Biochemist: Our starting design is an antibody Fv against an anti-anti-sigma factor from Actinopolymorpha.

The target sequence is: MAATALLHDQVIVNLTEDLLAEGTADLRWQLHDLVLAGSRQIIVDVSAVDRVSSTAVAALLTAHRACRARGGGVVIRRPSRRTLDLLHHTGLHRILEVEENP

The starting Fv is: VH: QVQLVQSGAELKKPGASVKLSCKASGYTFTDDEMSWVKQATGQGLEWIGEILPMFSLIYYNEKFKGRATLTADKSTSTAYMELRSLRSEDSAVYFCARDKQAVGMDIWGTGTTVTVSS VL: DIQMTQSPSSLSASVGDRVTITCKASDHIRKSLAWYQQKPGQAPRLLISGASKLQTGVPSRFSGSGTGKDYTLTISSLQPEDFATYYCQQSRDDPYTFGGGTKVEIK

Predicted starting complex, target first:
Amino acid sequence: MAATALLHDQVIVNLTEDLLAEGTADLRWQLHDLVLAGSRQIIVDVSAVDRVSSTAVAALLTAHRACRARGGGVVIRRPSRRTLDLLHHTGLHRILEVEENP
Amino acid sequence: QVQLVQSGAELKKPGASVKLSCKASGYTFTDDEMSWVKQATGQGLEWIGEILPMFSLIYYNEKFKGRATLTADKSTSTAYMELRSLRSEDSAVYFCARDKQAVGMDIWGTGTTVTVSS
Amino acid sequence: DIQMTQSPSSLSASVGDRVTITCKASDHIRKSLAWYQQKPGQAPRLLISGASKLQTGVPSRFSGSGTGKDYTLTISSLQPEDFATYYCQQSRDDPYTFGGGTKVEIK
């Protein structure tokens, strides 16, 4: 939309159960739109969900790669213990920045 | 159509092991998690654990950790649950279930009956 | 572990009755609660997710509500096919846990 033509260096996405209710398509579209709007860093606040599925992680990584082209990336904010465990188990905490208590 | 086809009934002696299979079809196996649930005859439901096939990451209910092993074969879209050192209280129906984020266990296998008797 | 206390453990009802089943969690579960129906010899069937979200193909006589620790499944007008056992299940924290079940029987 024309109002999003304003460049946002940093934007926040709140990951909610409603956003994910029909799968990850809405999340992917939202992340894609933010990248196209010029976002350098996308902060995904996951404090409202107990876990992050495999397909949601894949969507975050895709957005992260797109943001890296501008020197930025995706930040995971306030992960649950289960989400943090997933990130550490997979080594993804070294790729995605993690903010436990911003 | 999404299906979970489980292996056939098992009769085992105490101390033996059993390995149950759950073959998925009709969806991308690595997109969702697979849970295993125990139901002893006439009893409620008990979560054993789940596997995230994309990452080969496994979460166990502590009650079953050390005796249960969850694995998945991505090439055949099949999840496995092995239970070792079987006891009579392990006699139950064991279900696999697709566990979708924000939804729950929306597709269940038909269950595999395991009977442990001396 | 989060314990789920489901009540009643059984009830008898007639076709057309309004039926209410409750689940109480030992800690706040943020509506991370599902309801399942199970008939003898069958796998459970997911009815409601997120405490109140009706699954596709589930009749509208089923509804769920609640927040915090207290959750309710309601069947507004019981039908013959609804005689089954019902389970709640929390997915807020590991291990996922089920309520003890509520058997709904013909009066």

How does it sit?

Structural biologist: Every structure and binding effect we discuss is computed, not measured. Numbering runs sequentially along each chain, rather than by an antibody scheme.

The Fv covers a target loop, Ser47 to Ser53, and the neighboring helices. In CDR-H2, VH Phe55 and Leu57 lie on a patch formed by the target's Ser54, Val57, Leu86, His89 and Thr90. In CDR-H3, VH Gln101 meets the loop and VH Ala102 rests on the target's Glu17 and Leu20. Acidic residues from both chains pair with the target's Arg51 and Arg82, while VL Arg30 and Arg92 pair with its Asp50.

Biochemist: Consider VH L57P. Does it raise, lower, or preserve predicted binding?

Structural biologist: It lowers it sharply. Leucine packs against the target's Leu86 and His89, whereas with proline no reliable binding pose emerges. Proline probably both removes that packing and distorts the CDR-H2 backbone. The starting design remains the current lead.

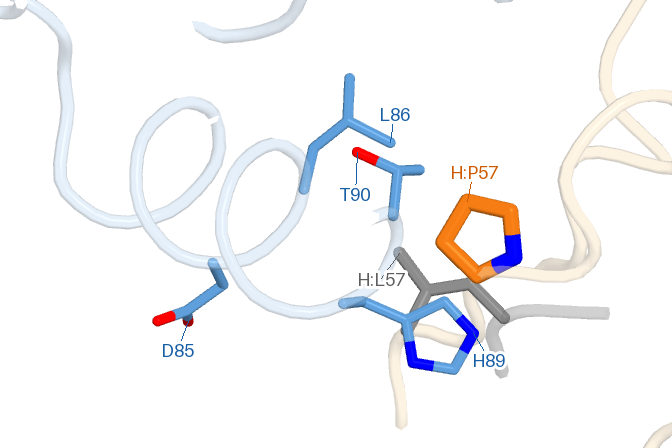
VH L57P near target Asp85, Leu86, His89 and Thr90, with the old side chain gray, the new one orange and target residues blue. Dashes in these pictures mark polar contacts in a single prediction; the text follows the consensus of the predictions, so the two can differ.

Biochemist: Does VH I58P, next door, reduce predicted binding?

Structural biologist: No, it increases it greatly, and this variant becomes the current lead. Neither residue makes lasting contact with the target. Elsewhere, VH Glu50 gains packing on the target's Arg82 and VL Arg92 hydrogen-bonds to its Ser47 backbone, while some VL contacts with its Asp50 disappear. Those exchanges hardly explain the gain; proline may stiffen CDR-H2 in a useful shape.

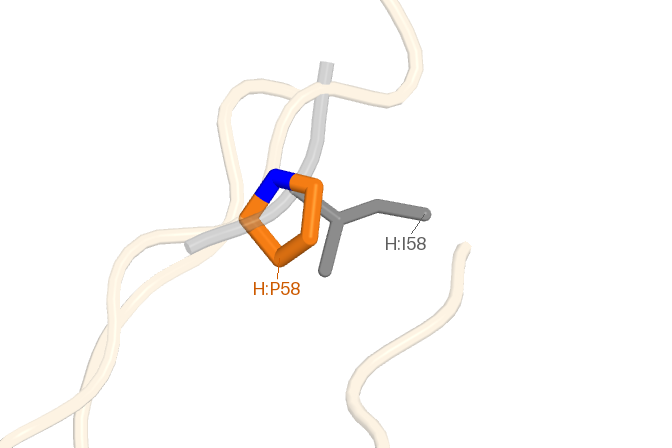
VH I58P, with no target residue close enough to be drawn.

Biochemist: Does VH L57F cost us anything in predicted binding?

Structural biologist: No cost; binding is expected to stay about level. Phenylalanine keeps leucine's contacts with the target's Leu86 and His89 and also reaches Asp85. The site seems to accept either hydrophobic side chain without rewarding extra bulk, so the current lead keeps leucine.

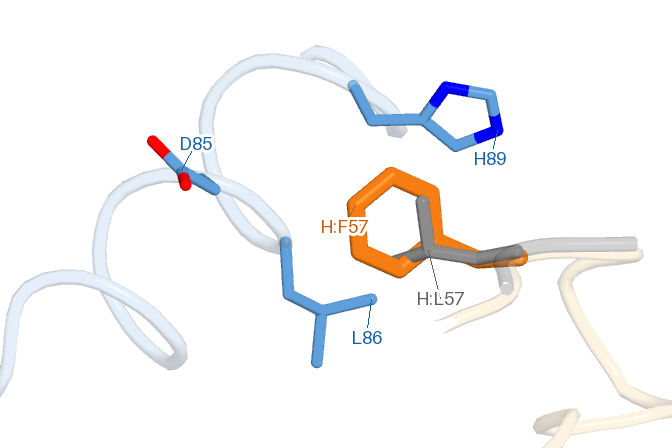
VH L57F beside target Asp85, Leu86 and His89.

Biochemist: Assess whether VH L52D damages predicted binding.

Structural biologist: It does; modelled binding suffers, and leucine stays. Leucine only grazes the target's Arg82 and Leu86, and aspartate just brushes its Ser54. VH Tyr59 also loses its hydrogen bond to the target's Arg82 backbone. A charge may be costly beside this hydrophobic patch, especially as it finds no salt bridge.

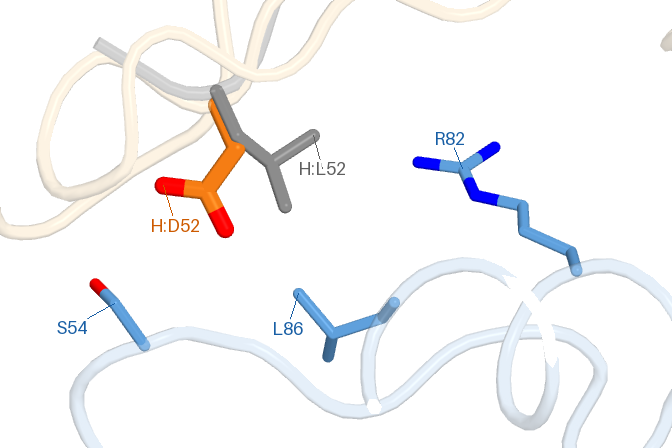
VH L52D with target Ser54, Arg82 and Leu86.

Biochemist: Consider VH F55S. Is binding predicted to rise, fall, or hold?

Structural biologist: It is predicted to fall steeply, so we keep phenylalanine. The ring lies across the target's Ser54, Leu86 and Thr90, and the residue's backbone hydrogen-bonds to His89. With serine, the Fv cannot be placed with confidence. A small polar group presumably leaves that surface uncovered.

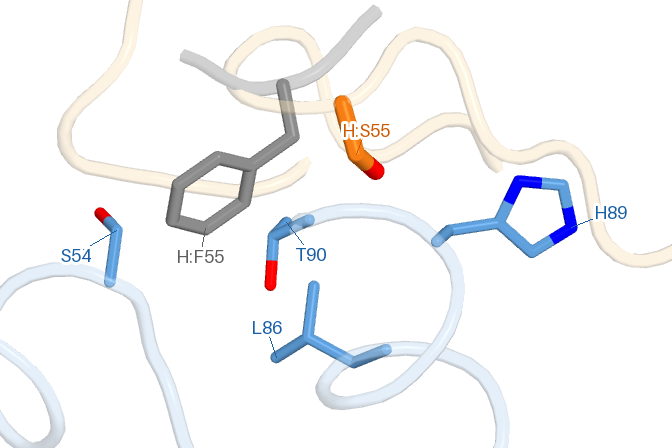
VH F55S facing target Ser54, Leu86, His89 and Thr90.

Biochemist: Does VH D31L reduce predicted binding?

Structural biologist: Yes, it reduces it, and the current lead stands. Both aspartate and leucine pack on the target's Thr55, and the variant even adds a hydrogen bond from VH Glu33 to its Ser54. The contacts don't account for the loss, though this CDR-H1 position may prefer a polar side chain.

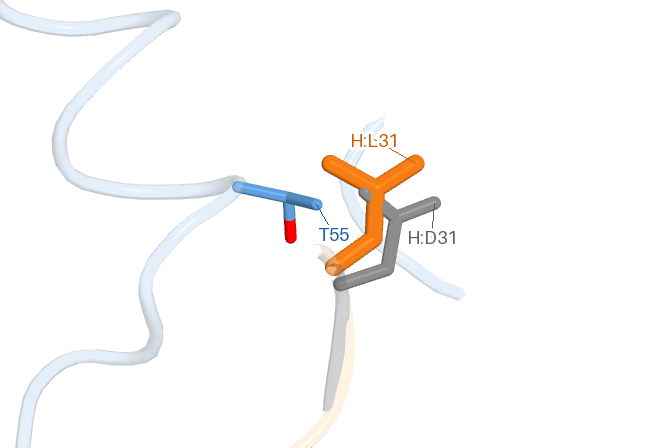
VH D31L next to target Thr55.

Biochemist: Does VL D93F cost us anything in modelled binding?

Structural biologist: Yes, much of the modelled binding is lost, and no dependable pose remains. This CDR-L3 aspartate sits near the target's Asp50, so removing it might seem to relieve repulsion. Perhaps it supports the loop's shape, or the ring is too bulky; the contacts cannot tell us. Aspartate stays.

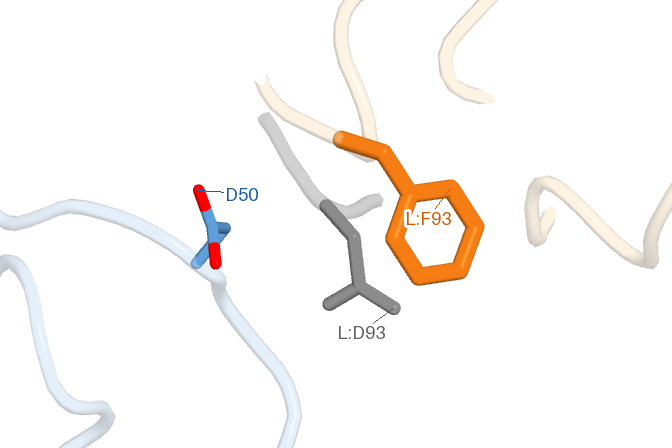
VL D93F near target Asp50.

Biochemist: Assess whether VL Y96I harms predicted binding.

Structural biologist: It does; binding is expected to weaken, so the mutation is dropped. Tyrosine packs against the target's Asp50, Arg51 and Arg82 and hydrogen-bonds to Asp50 and Arg82. Isoleucine scarcely reaches Arg51, and nearby CDR-L3 hydrogen bonds go too. Ring and hydroxyl vanish together, so this variant cannot say which matters.

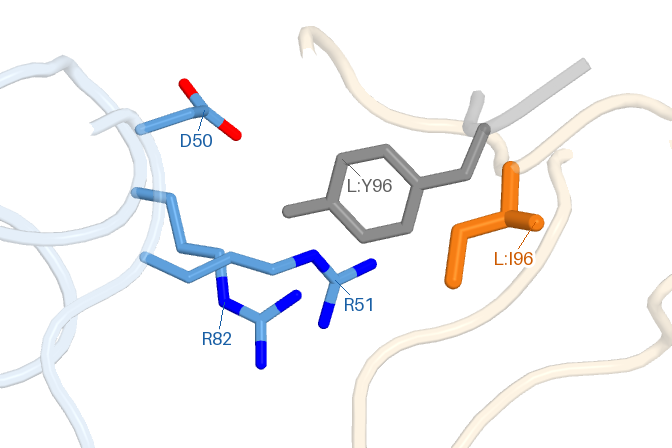
VL Y96I with target Asp50, Arg51 and Arg82.

Biochemist: Consider VH D99R. Does it raise, lower, or preserve computed binding?

Structural biologist: It lowers it. Aspartate, at the base of CDR-H3, forms a salt bridge with the target's Arg51, while arginine puts a positive charge beside that same residue. Repulsion likely outweighs the packing gained elsewhere, and the current lead retains aspartate.

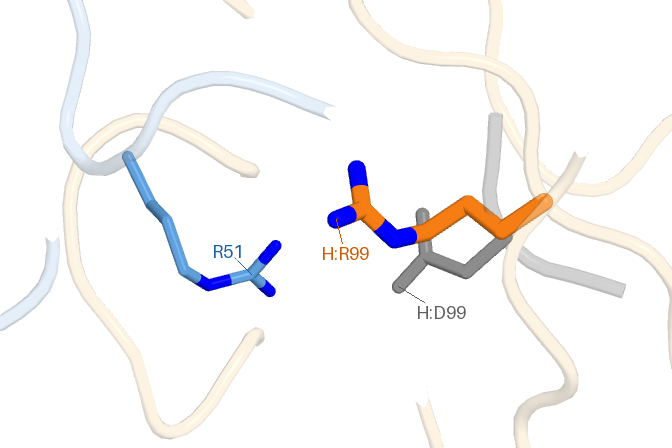
VH D99R beside target Arg51.

Biochemist: Does VH F55T reduce predicted binding?

Structural biologist: Yes, severely, and it is set aside. As with serine, there is no trustworthy pose. Threonine's extra methyl apparently cannot replace a ring spanning the target's Ser54, Leu86 and Thr90, which suggests this position needs a large nonpolar surface.

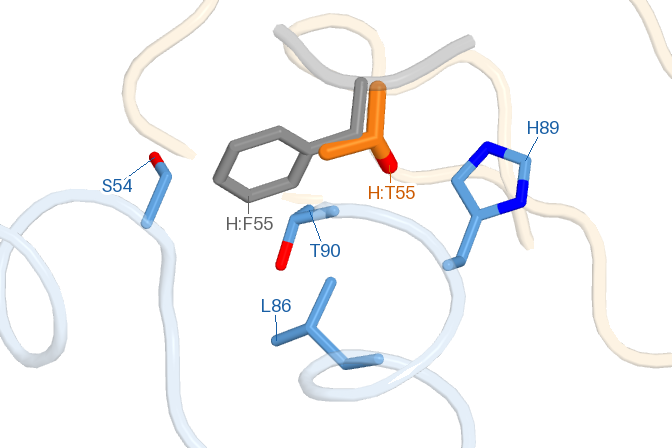
VH F55T facing target Ser54, Leu86, His89 and Thr90.

Biochemist: Does VH Q101T cost us anything in predicted binding?

Structural biologist: No, it gains predicted binding and becomes the current lead, on top of VH I58P. Glutamine packs on the target's Leu20, Val52 and Ser53 and hydrogen-bonds to Ser53 and the Arg51 backbone. Threonine simply packs on Arg51 and Ser53. Some CDR-L3 contacts go, but VH Ala102 and Val103 now reach the target's Ala21, and VL Lys53 forms a salt bridge with its Asp18. The shorter side chain may let CDR-H3 settle closer to that helix.

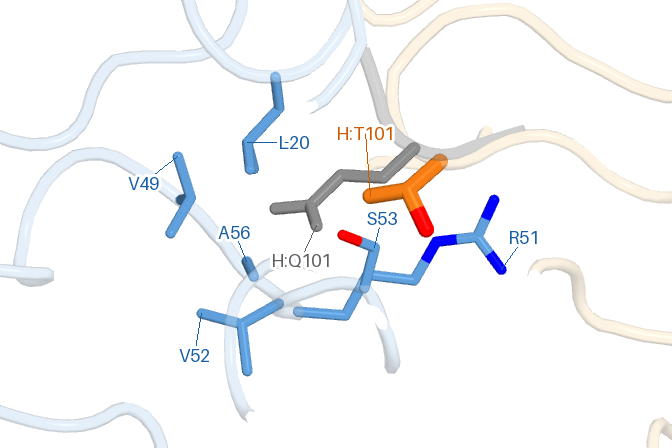
VH Q101T among target Leu20, Val49, Arg51, Val52, Ser53 and Ala56.

Biochemist: Assess whether VH A102T damages predicted binding.

Structural biologist: It does; modelled binding suffers badly, so alanine stays. Alanine nestles against the target's Glu17, Leu20 and Ala21. Threonine keeps Glu17 and Leu20 and adds a hydrogen bond to the Leu20 backbone, but both it and VH Val103 lose touch with Ala21. I infer that the branched side chain props the loop away from the helix.

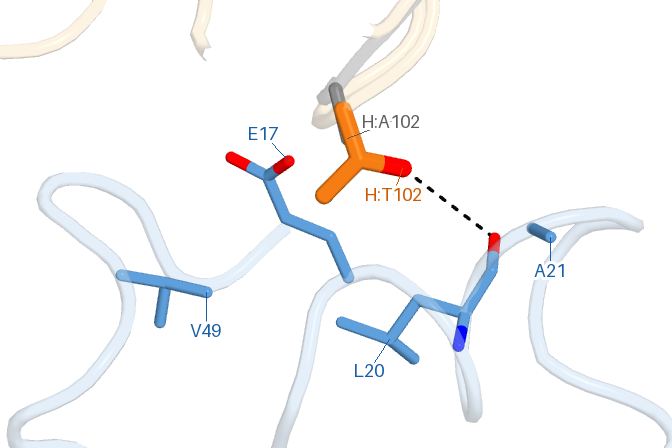
VH A102T against target Glu17, Leu20, Ala21 and Val49.

Biochemist: Consider VH K100E. Does predicted binding rise, fall, or hold?

Structural biologist: It falls a long way, and we keep lysine. Neither side chain touches the target consistently, yet the pose shifts, so direct contacts offer no explanation. Reversing the charge might reshape CDR-H3 or disfavor its approach to acidic target residues such as Glu17.

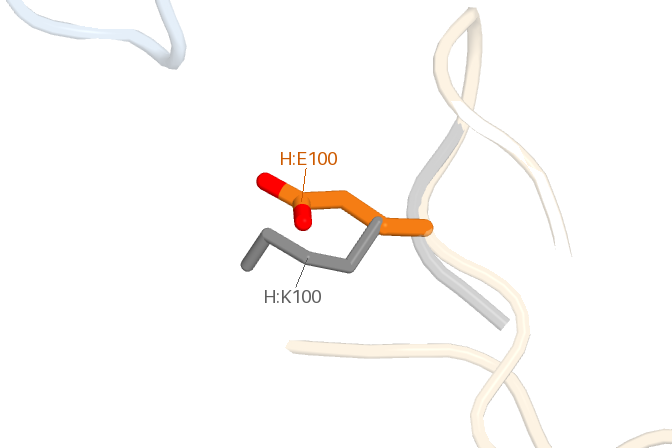
VH K100E, with no target residue near enough to be drawn.

Biochemist: Does VL Y96F reduce predicted binding?

Structural biologist: No, it increases it, and the mutation joins the current lead. In this background tyrosine hydrogen-bonds to the target's Arg51 and Arg82 and packs on Arg51; phenylalanine retains only the packing. Meanwhile VL Ser32 hydrogen-bonds to the target's Asp50, VL Asp94 packs on its Arg82, and VH Met54 reaches its Thr55. Taken with the isoleucine result, this suggests the flat ring matters and the hydroxyl is dispensable.

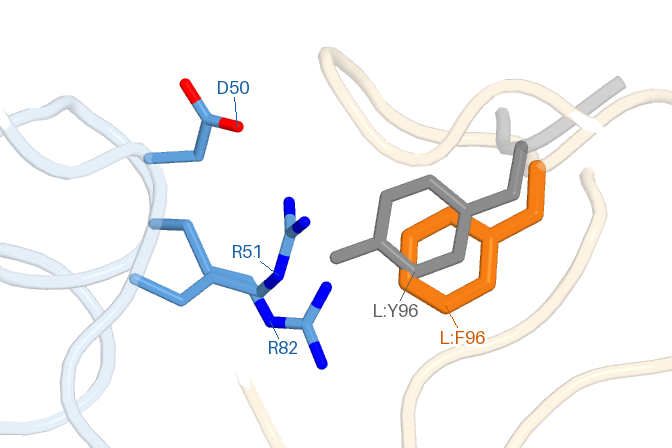
VL Y96F with target Asp50, Arg51 and Arg82.

Biochemist: Does VH T101N cost us anything in computed binding?

Structural biologist: Yes, the computed loss is large, and threonine stays. In the current lead it packs on the target's Ser53, while asparagine yields no convincing pose. Being shorter than glutamine is evidently not enough; the amide may fit this space poorly.

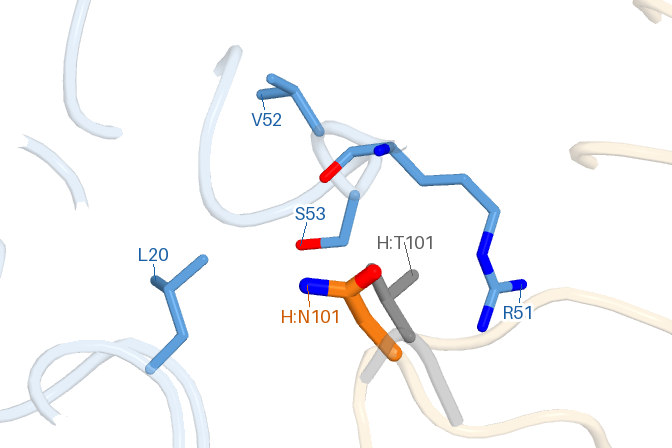
VH T101N near target Leu20, Arg51, Val52 and Ser53.

Biochemist: Assess whether VH T101S harms predicted binding.

Structural biologist: It does; predicted binding drops heavily, leaving the current lead unchanged. Serine still packs on the target's Ser53 and adds a hydrogen bond to its Arg51 backbone. VH Glu50 and Asp99 gain salt bridges to that arginine, though VL Ser91 loses its backbone hydrogen bond to it. These contacts don't explain so large a drop. Threonine's methyl may fill a small gap or restrain the loop.

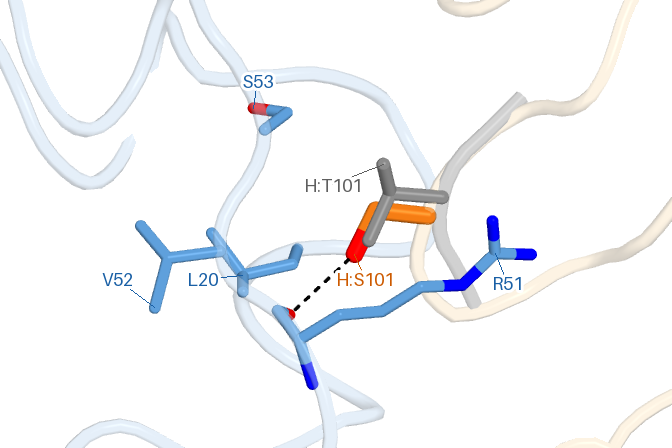
VH T101S near target Leu20, Arg51, Val52 and Ser53.

Biochemist: Consider VH D31N. Does it raise, lower, or preserve predicted binding?

Structural biologist: It roughly preserves it, so the current lead keeps aspartate. Asparagine packs on the target's Thr55 as aspartate does, although VH Met54 loses its contact there. Since leucine fares worse, polarity seems to count here more than charge.

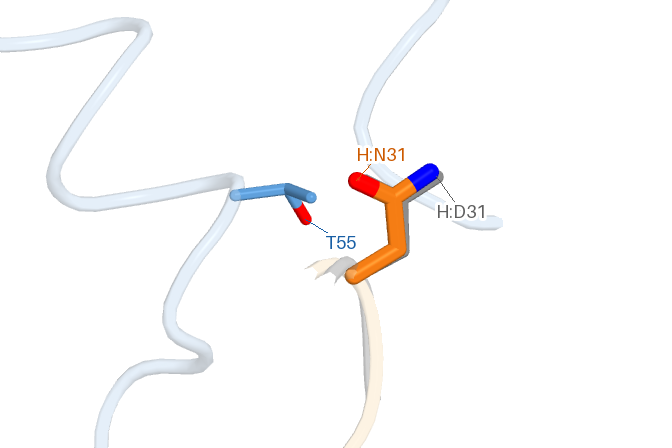
VH D31N next to target Thr55.

Biochemist: Which design is best overall?

Structural biologist: The one combining VH I58P, VH Q101T and VL Y96F. It is predicted to bind far better than the starting design, and its interface is modelled with confidence.

Its sequence is: VH: QVQLVQSGAELKKPGASVKLSCKASGYTFTDDEMSWVKQATGQGLEWIGEILPMFSLPYYNEKFKGRATLTADKSTSTAYMELRSLRSEDSAVYFCARDKTAVGMDIWGTGTTVTVSS VL: DIQMTQSPSSLSASVGDRVTITCKASDHIRKSLAWYQQKPGQAPRLLISGASKLQTGVPSRFSGSGTGKDYTLTISSLQPEDFATYYCQQSRDDPFTFGGGTKVEIK

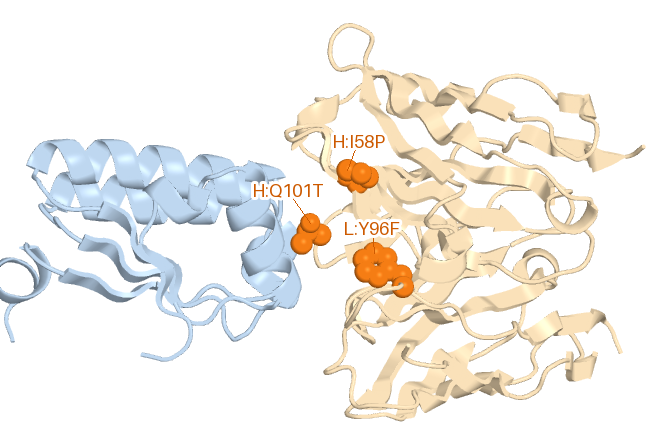
The whole final complex, with the target pale blue, the binder pale orange and the side chains that differ from the start as orange spheres.

Biochemist: So what does this target want from a binder?

Structural biologist: The predictions favor hydrophobic cover for the patch around the target's Leu86: phenylalanine at VH 55, leucine or phenylalanine at VH 57, and leucine rather than aspartate at VH 52. Proline helps at VH 58, apparently indirectly.

In CDR-H3 they favor a compact fit, with VH Thr101 against the target's Ser53 and VH Ala102 against its Glu17, Leu20 and Ala21. Around the charged center, VL Phe96 lays a ring on the target's Arg51, VH Glu50 and VL Asp94 pair with its Arg82, and VL Arg30 and Arg92 pair with its Asp50. VH 31, beside the target's Thr55, suits aspartate or asparagine.

They disfavor small polar residues at VH 55, proline at VH 57, serine or asparagine at VH 101, threonine at VH 102, isoleucine at VL 96 and phenylalanine at VL 93. They also argue against reversing the charge of VH Asp99 or Lys100. Throughout, a snug fit appears to matter more than an added hydrogen bond.